# Mutations in a minibinder against a helix-turn-helix domain

The target is a helix-turn-helix domain from the Terrabacteria group.

Target sequence: MRTIDILLQNLRKYHGVDSLRDLAKKIEMSGYVLLNWSSGRSSPKLDQLDKIAYLINVEVSNLLVQDIEISITSPIWRDNVKRNFIENLGRYSQEKGIEKSWFDENPCGISYWAFRYYMNGNNRTVNLNKLDELAKILGIQTYQLLESRKIDEKEN

Starting binder sequence: SNLDELMFLLFALIMYAEDEEDDRREARSAEERARAADDEDFDRGGSRSPRTREWYRRRREERQREREWYRMFARRFLRLLAERLQ

Here is the predicted structure of the unmutated complex.
């Protein structure tokens, strides 16, 4: 199941709607943009995910958890999605031991230069497709790139 | 190295420019379909709520900082390039 399908399914379930037309009204977005996302013609950017999460007051990562019941989650929206992305990308990259030479030995959908760009923490233009590619490289689920670290995890 | 830094800055500036063009292309495509469609409600996605206005207010400052960040990258790129051409 594509991450975009998880997103749209979670949002339709949260808003109690069956169609992208009705969903578009609930999240205040063009129905044509949603059609482009669903068809794979385009992919939501991090800011668009953040807007949707802000509107319904949930943590951005919860939008991407398969089979989650958003209406019962505890985490509320915080202005931390870019910080979470940088921290999680750095942590999982270190755990996997990813270095420049790794890309020579492990062909993937992301160049070393793109990966370095994201690792420097000053990226504005990450979209969901890029998050999926990064998650695949890191061996994690896509939502894990955006989740807040628990206090026990940071301190331990 | 100076060369690695130049390549990184060039890559970053290219990514920024391509993303800006993609954003304009997506906005134009949505407008063109909406103008051609009989169903304008489908294009609008509903009225802009106060909560959405607040989100955009927060993002305005962030976008200004992003533009300043890219101007800094461009200046750094040109400085390093000038050093290599000496």
């Amino acid at each position: 199941m594509r991450t975009i399908d998880i997103l749209l399914q979670n949002l339709r379930k949260y808003h109690g709607v069956d169609s992208l037309r009705d969903l578009a009204k609930k999240i205040e977005m063009s129905g044509y943009v949603l059609l482009n996302w669903s068809s794979g013609r385009s992919s939501p950017k991090l800011d668009q995910l953040d807007k949707i999460a802000y509107l319904i007051n949930v943590e951005v990562s919860n939008l991407l958890v398969q089979d989650i019941e958003i209406s019962i989650t505890s985490p509320i929206w915080r202005d931390n999605v870019k910080r979470n992305f940088i921290e999680n990308l750095g942590r999982y990259s270190q755990e996997k031991g990813i270095e420049k030479s790794w890309f020579d030995e492990n062909p993937c959908g992301i160049s070393y230069w793109a990966f370095r760009y994201y690792m420097n923490g000053n990226n504005r233009t990450v979209n969901l497709n890029k998050l999926d590619e990064l998650a695949k490289i890191l061996g994690i689920q896509t939502y894990q790139l955006l989740e807040s670290r628990k206090i026990d995890e940071k301190e331990n | 190295s100076n060369l690695d830094e130049l390549m990184f800055l060039l890559f970053a500036l290219i990514m920024y420019a391509e993303d800006e063009e993609d954003d304009r292309r997506e906005a134009r495509s949505a407008e063109e379909r909406a103008r051609a469609a009989d169903d304008e409600d489908f294009d609008r996605g509903g009225s802009r709520s106060p909560r959405t206005r607040e989100w955009y207010r927060r993002r305005r400052e962030e976008r200004q900082r992003e533009r300043e960040w890219y101007r800094m990258f461009a200046r750094r790129f040109l400085r390093l390039l000038a050093e290599r051409l000496q």

All structures and mutational effects described here are computational predictions, not measurements.

1. D39S/Y56E is predicted to be neutral, and the starting design remains the running best. Serine at binder loop position 39 gives up a salt bridge to target R21, while glutamate at 56, in helix 2, loses a marginal contact with target K51. Both interactions appear dispensable, although a new salt bridge between binder R58 and target D79 may compensate.

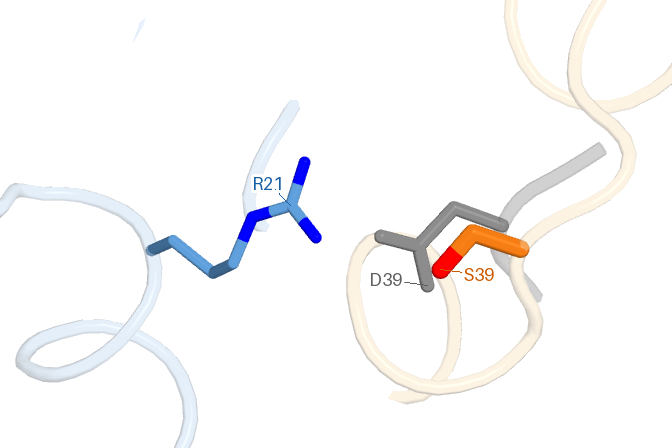
D39S beside target R21, with the old side chain in gray, the new one in orange and the target residue in blue. Each close-up shows one of several predicted models, with close polar atoms joined by dashes; some don't hold up in repeat predictions, and the text doesn't count them.

2. F42Y/W55N is predicted to be strongly deleterious and is discarded. In the running best, loop residue F42 rests against target R21, G31, Y32 and L35. W55, in helix 2, lies across target D47, D50, K51 and Y54 and hydrogen-bonds to D50. The mutant cannot be placed reliably on the target. Asparagine probably cannot replace the broad indole surface, but the added hydroxyl at 42 may also contribute.

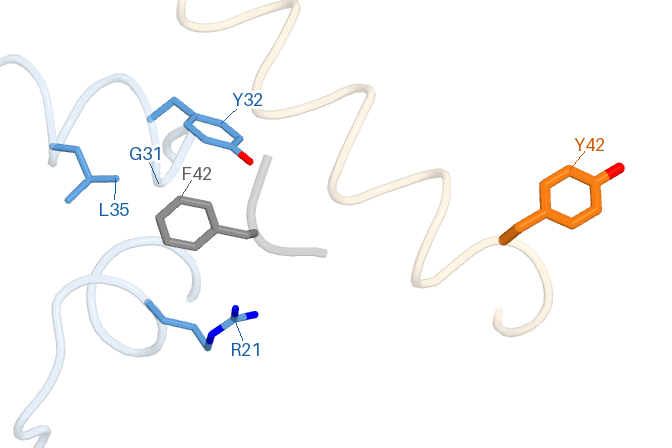
F42Y superimposed on the earlier design's pose, with target R21, G31, Y32 and L35.

3. E26A/R63L leaves predicted affinity essentially unchanged and is not kept. E26, in helix 1, only grazes target V33, N36 and S42, so alanine has little to lose. Leucine at 63, in helix 2, removes a positive charge near target R124 but makes almost no contact of its own.

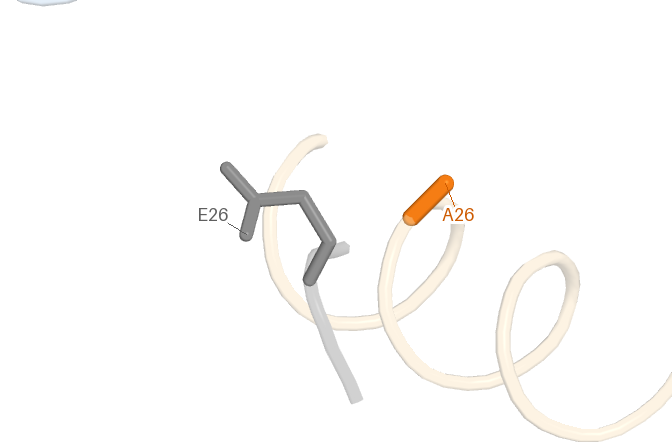
E26A, with the old binder superimposed on the new pose and no target residue near enough to draw.

4. A37R/F42A is predicted to be neutral and is not carried forward. Arginine at 37, in helix 1, finds no stable partner. Alanine at 42 abandons the contacts of the phenylalanine, and the salt bridge from binder D39 to target R21 also disappears. The F42 ring thus seems dispensable, which points to W55N as the likelier problem in mutant 2.

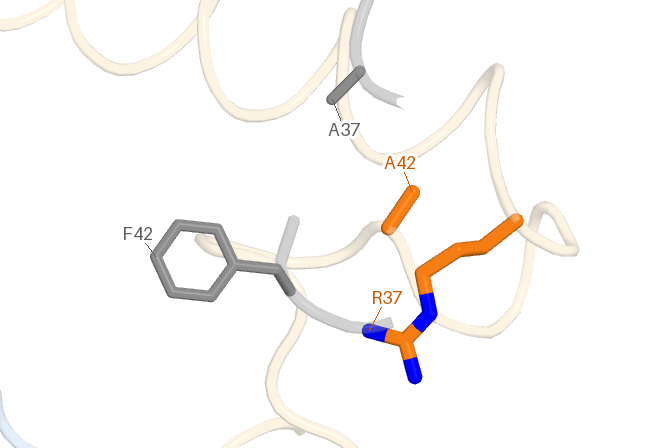
F42A and A37R, with the old binder superimposed on the new pose and no target residue within drawing range.

5. With R33E/R51E, the modelled interface is about as good as before, and the running best stands. Glutamate at 33, in helix 1, stays against target Y32, removes a like-charge pairing with target R41 and hydrogen-bonds to target N36. In helix 2, position 51 loses its hydrogen bond to the target Y54 backbone and its contact with target L55. Gains and losses may cancel.

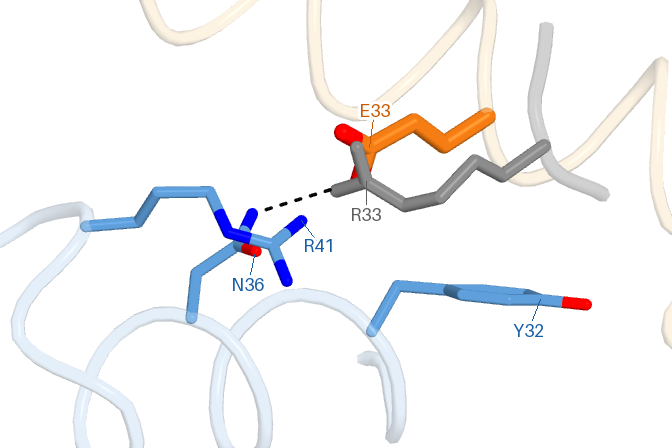
R33E with target Y32, N36 and R41.

6. E20D/E54K/W55H/Y56R is predicted to weaken binding greatly and is rejected. Beforehand, binder E20 in helix 1 pairs with target R124, while E54 and Y56 flank W55 and only brush the target. No reliable binding mode emerges for the mutant. A second large loss on replacing W55 suggests that tryptophan matters here, although the other mutations could share the blame.

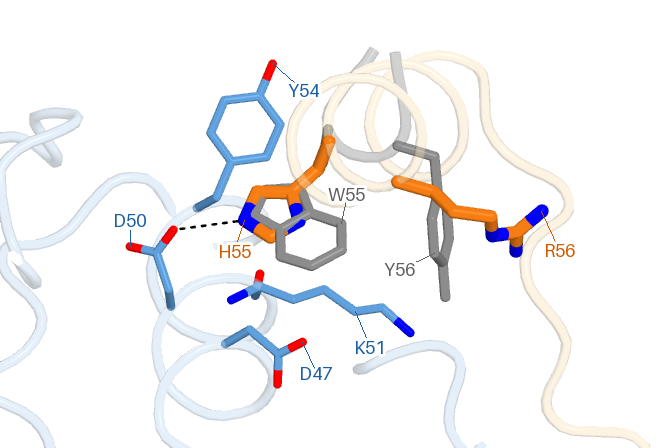
W55H and Y56R with target D47, D50, K51 and Y54.

7. M7Q/R24E/R33H/W69T is predicted to be beneficial and becomes the running best. In helix 1, Q7 preserves contact with target W113, and H33 stays against target Y32 without placing a full positive charge beside target R41. Position 24 has no stable contact in either form, and T69 in helix 2 largely withdraws from target N122. Binder D19 gains a hydrogen bond to target Y117. Less positive charge may suit a site rich in lysine and arginine, but no single mutation can be credited.

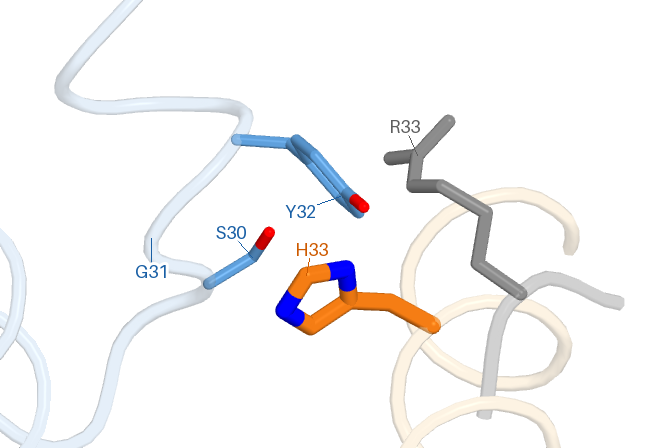
R33H with target S30, G31 and Y32, the old binder superimposed on the new pose.

8. Predicted affinity falls with F11Y/E66A, which is discarded. Tyrosine at 11, in helix 1, meets target W113, A114 and Y117 just as phenylalanine does. Alanine at 66, in helix 2, removes salt bridges to target K82 and R124. Losing a carboxylate that serves both basic residues is the more plausible cause.

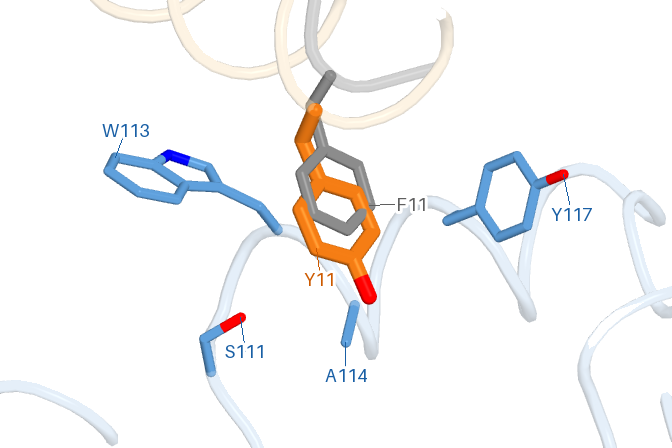
F11Y with target S111, W113, A114 and Y117.

9. E5Q/F8Y is predicted to be deleterious and is not kept. Near the start of helix 1, the uncharged Q5 loses the salt bridge to target R116. Y8 gains hydrogen bonds to target N120 and N122 but no longer lies against target W113. The new polar contacts apparently do not repay the lost ion pair and aromatic packing.

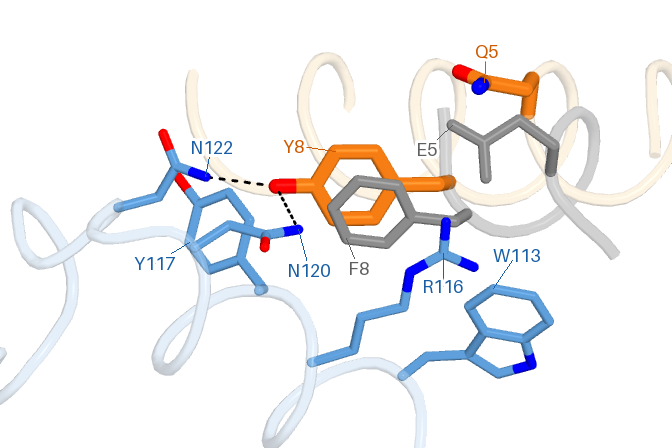
F8Y and E5Q with target W113, R116, Y117, N120 and N122.

10. With M15Q/D19N/R58A/T69E, the modelled interface deteriorates, and the running best is unchanged. In helix 1, Q15 sets a polar amide against target Y117 in place of a hydrophobic side chain, and N19 hydrogen-bonds to target K45 instead of Y117. In helix 2, A58 loses contact with target Y54, while E69 remains peripheral. The whole binder also shifts, making the cause hard to assign.

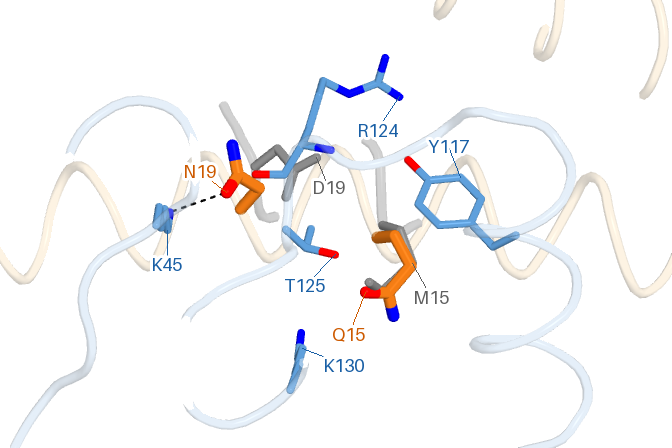
D19N and M15Q with target K45, Y117, R124, T125 and K130.

11. S29E/D39E is predicted to strengthen binding, and both mutations are carried forward. E29, in helix 1, just reaches target Y32, and loop position 39 has no persistent partner before or after. These contacts do not explain the gain. The extra negative charge may help through longer-range attraction to the target's basic residues.

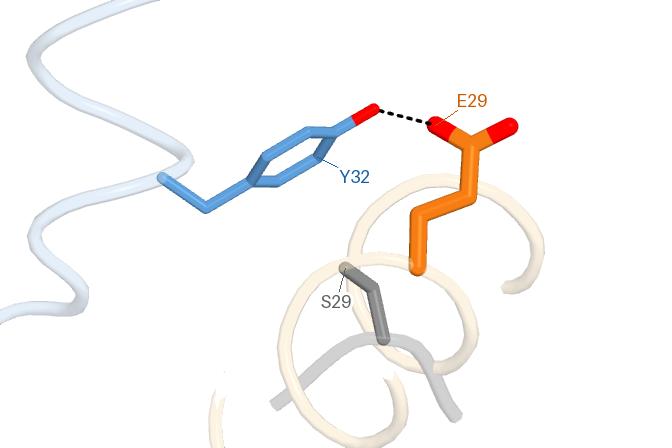
S29E with target Y32.

12. For S49M/R51A/E54F/F73L, predicted affinity falls sharply, and the mutant is rejected. In the running best, loop residue S49 hydrogen-bonds to target E28. In helix 2, R51 hydrogen-bonds to the target Y54 backbone, E54 skims the same tyrosine, and F73 rests on target N122. The mutant has no dependable docked structure. Exchanging polar side chains for hydrophobic ones may remove bonds that position the binder, but the individual effects are unresolved.

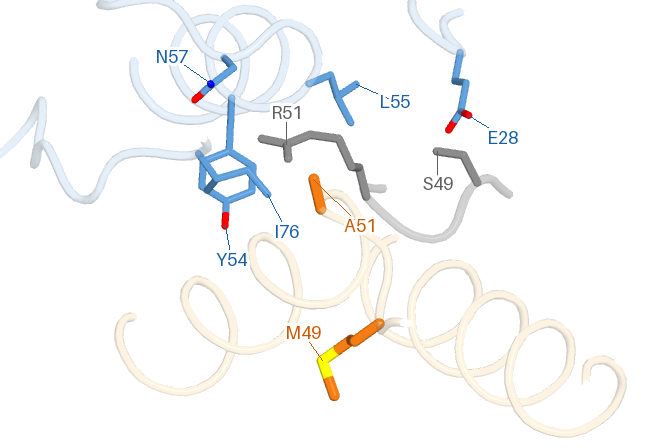
R51A and S49M with target E28, Y54, L55, N57 and I76.

13. F11Y/D19E/E66R/F73R is predicted to weaken binding and is discarded. Binder Y11 keeps the same neighbors, E19 gains a hydrogen bond to target Y117, and R73 forms one to target N122. However, R66 replaces the salt bridges to target K82 and R124 with a positive charge beside R124. This reversal probably outweighs the new bonds, in line with mutant 8.

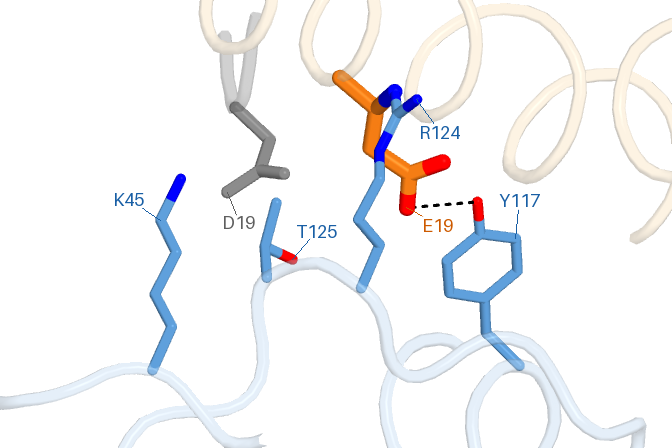
D19E with target K45, Y117, R124 and T125.

14. The modelled interface deteriorates severely with E26W/E66W, so neither is kept. In the running best, E26 now touches target V33 and hydrogen-bonds to target Q48, whereas W26 retains only the Q48 interaction. W66 lies against target N122 and R124 but cannot form salt bridges. Binder E20 and D23 also lose their bridges to target R124 and K45, respectively, suggesting that the bulky rings disturb the wider charge network.

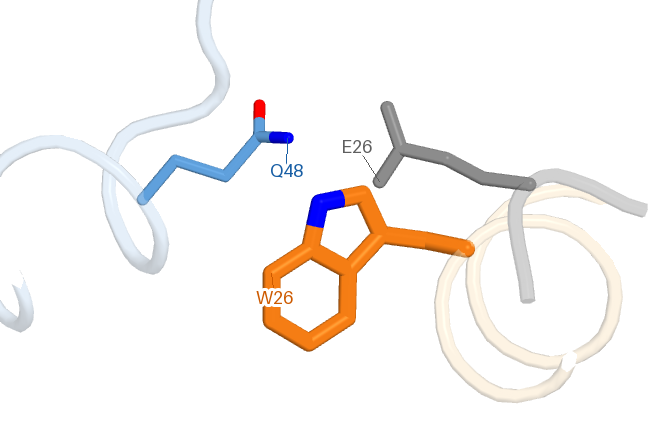
E26W with target Q48, the old binder superimposed on the new pose.

15. E26Y/E62N is predicted to be strongly deleterious and is rejected. Y26 keeps a hydrogen bond to target Q48 but leaves target V33, and N62 in helix 2 loses the salt bridge to target K82. Because alanine at 26 is tolerated in mutant 3, on the starting design, aromatic bulk may matter more there than lost charge. The missing acid at 62 could equally contribute.

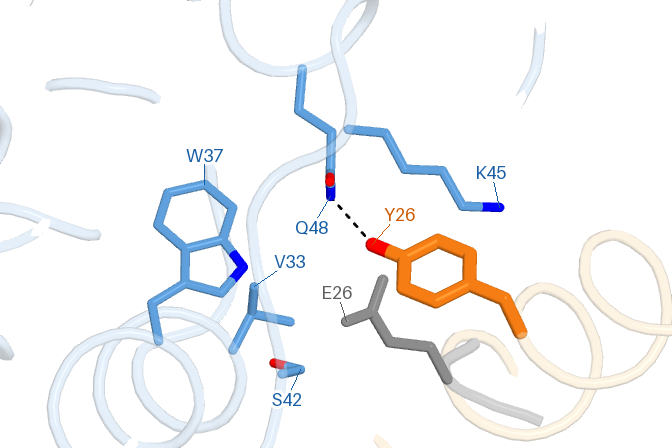
E26Y with target V33, W37, S42, K45 and Q48.

16. Q7V/R63W lowers predicted affinity, and the running best stands. V7 still touches target W113, while W63 removes a like charge near target R124 but scarcely reaches that residue. The contacts offer no clear explanation. One possibility is that β-branched valine suits helix 1 less well than glutamine or methionine.

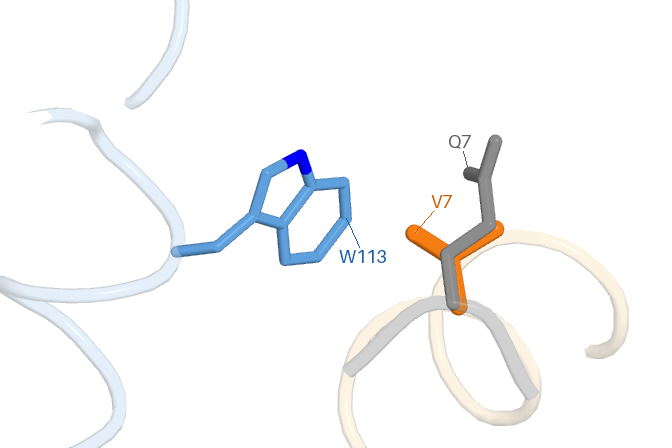
Q7V with target W113.

17. With D41L/T52A, the modelled interface improves, and this mutant becomes the running best. Loop residue L41 loses a marginal contact with target K25. A52, in helix 2, gives up a hydrogen bond to target E28 and sits lightly against target E28 and L55, while binder F42 now lies against E28. The smaller side chain may let the loop settle differently, although the contacts alone do not account for the gain.

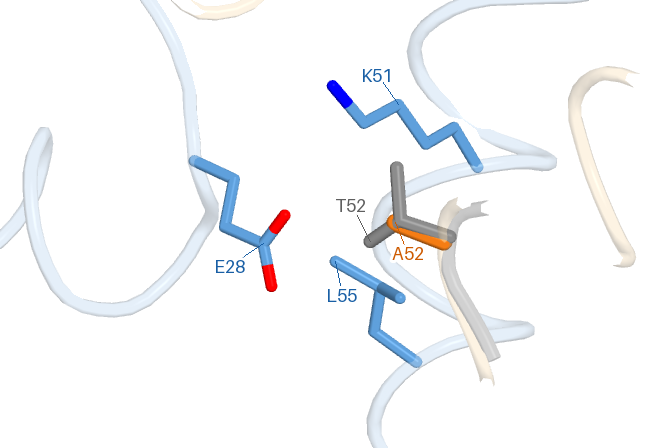
T52A with target E28, K51 and L55.

18. F11Y/D19N is predicted to be neutral and is not adopted. Y11 retains its contacts with target W113, A114 and Y117. N19 stays against target T125 and replaces a salt bridge to target K45 with a hydrogen bond. Although the background differs, this tolerance suggests that the losses in mutants 8, 10 and 13 arise mainly from their other mutations.

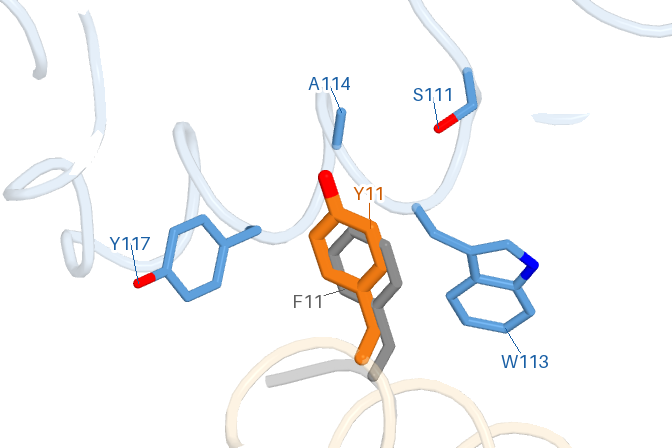
F11Y with target S111, W113, A114 and Y117.

The best design overall is mutant 17, which carries M7Q/R24E/S29E/R33H/D39E/D41L/T52A/W69T. Its interface is modelled with confidence, and it is predicted to bind far better than the starting design.

Final binder sequence: SNLDELQFLLFALIMYAEDEEDDEREAREAEEHARAADEELFDRGGSRSPRAREWYRRRREERQRERETYRMFARRFLRLLAERLQ

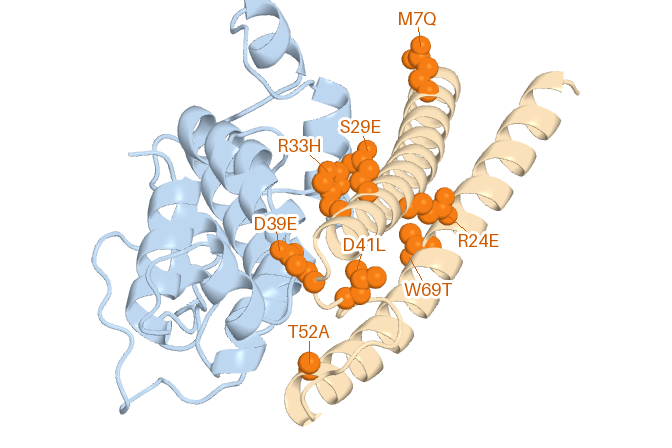
The final complex, with the target in pale blue, the binder in pale orange and side chains that differ from the start as orange spheres.

The predictions favor a binder that covers two target patches with large nonpolar side chains. On helix 1, F8, F11, A12 and M15 gather around target W113 and Y117, with tyrosine tolerated at 11. On helix 2, W55 spans target D47, K51 and Y54 and hydrogen-bonds to D50. Both mutants that replace this tryptophan fare very poorly, though neither changes it alone.

Around these patches, the predictions favor acids facing the target's basic residues: binder E62 and E66 at target K82, E20 and D23 at target R124, D23 also at target K45, and E5 at target R116. The evidence is most consistent for E66, since every mutant lacking it is worse. Binder position 19 accepts a neutral hydrogen-bonding side chain. At the margins, the favored combinations include histidine at 33 and glutamate at 29 beside target Y32, and alanine at 52.

The predictions argue against a positive charge at binder position 66, smaller polar residues at 55 and, less certainly, bulky aromatics at 26 or wholesale hydrophobic replacement of S49, R51 and E54. They also disfavor gaining hydrogen bonds at the cost of the E66 charge pairing or the contacts with target W113 and R116.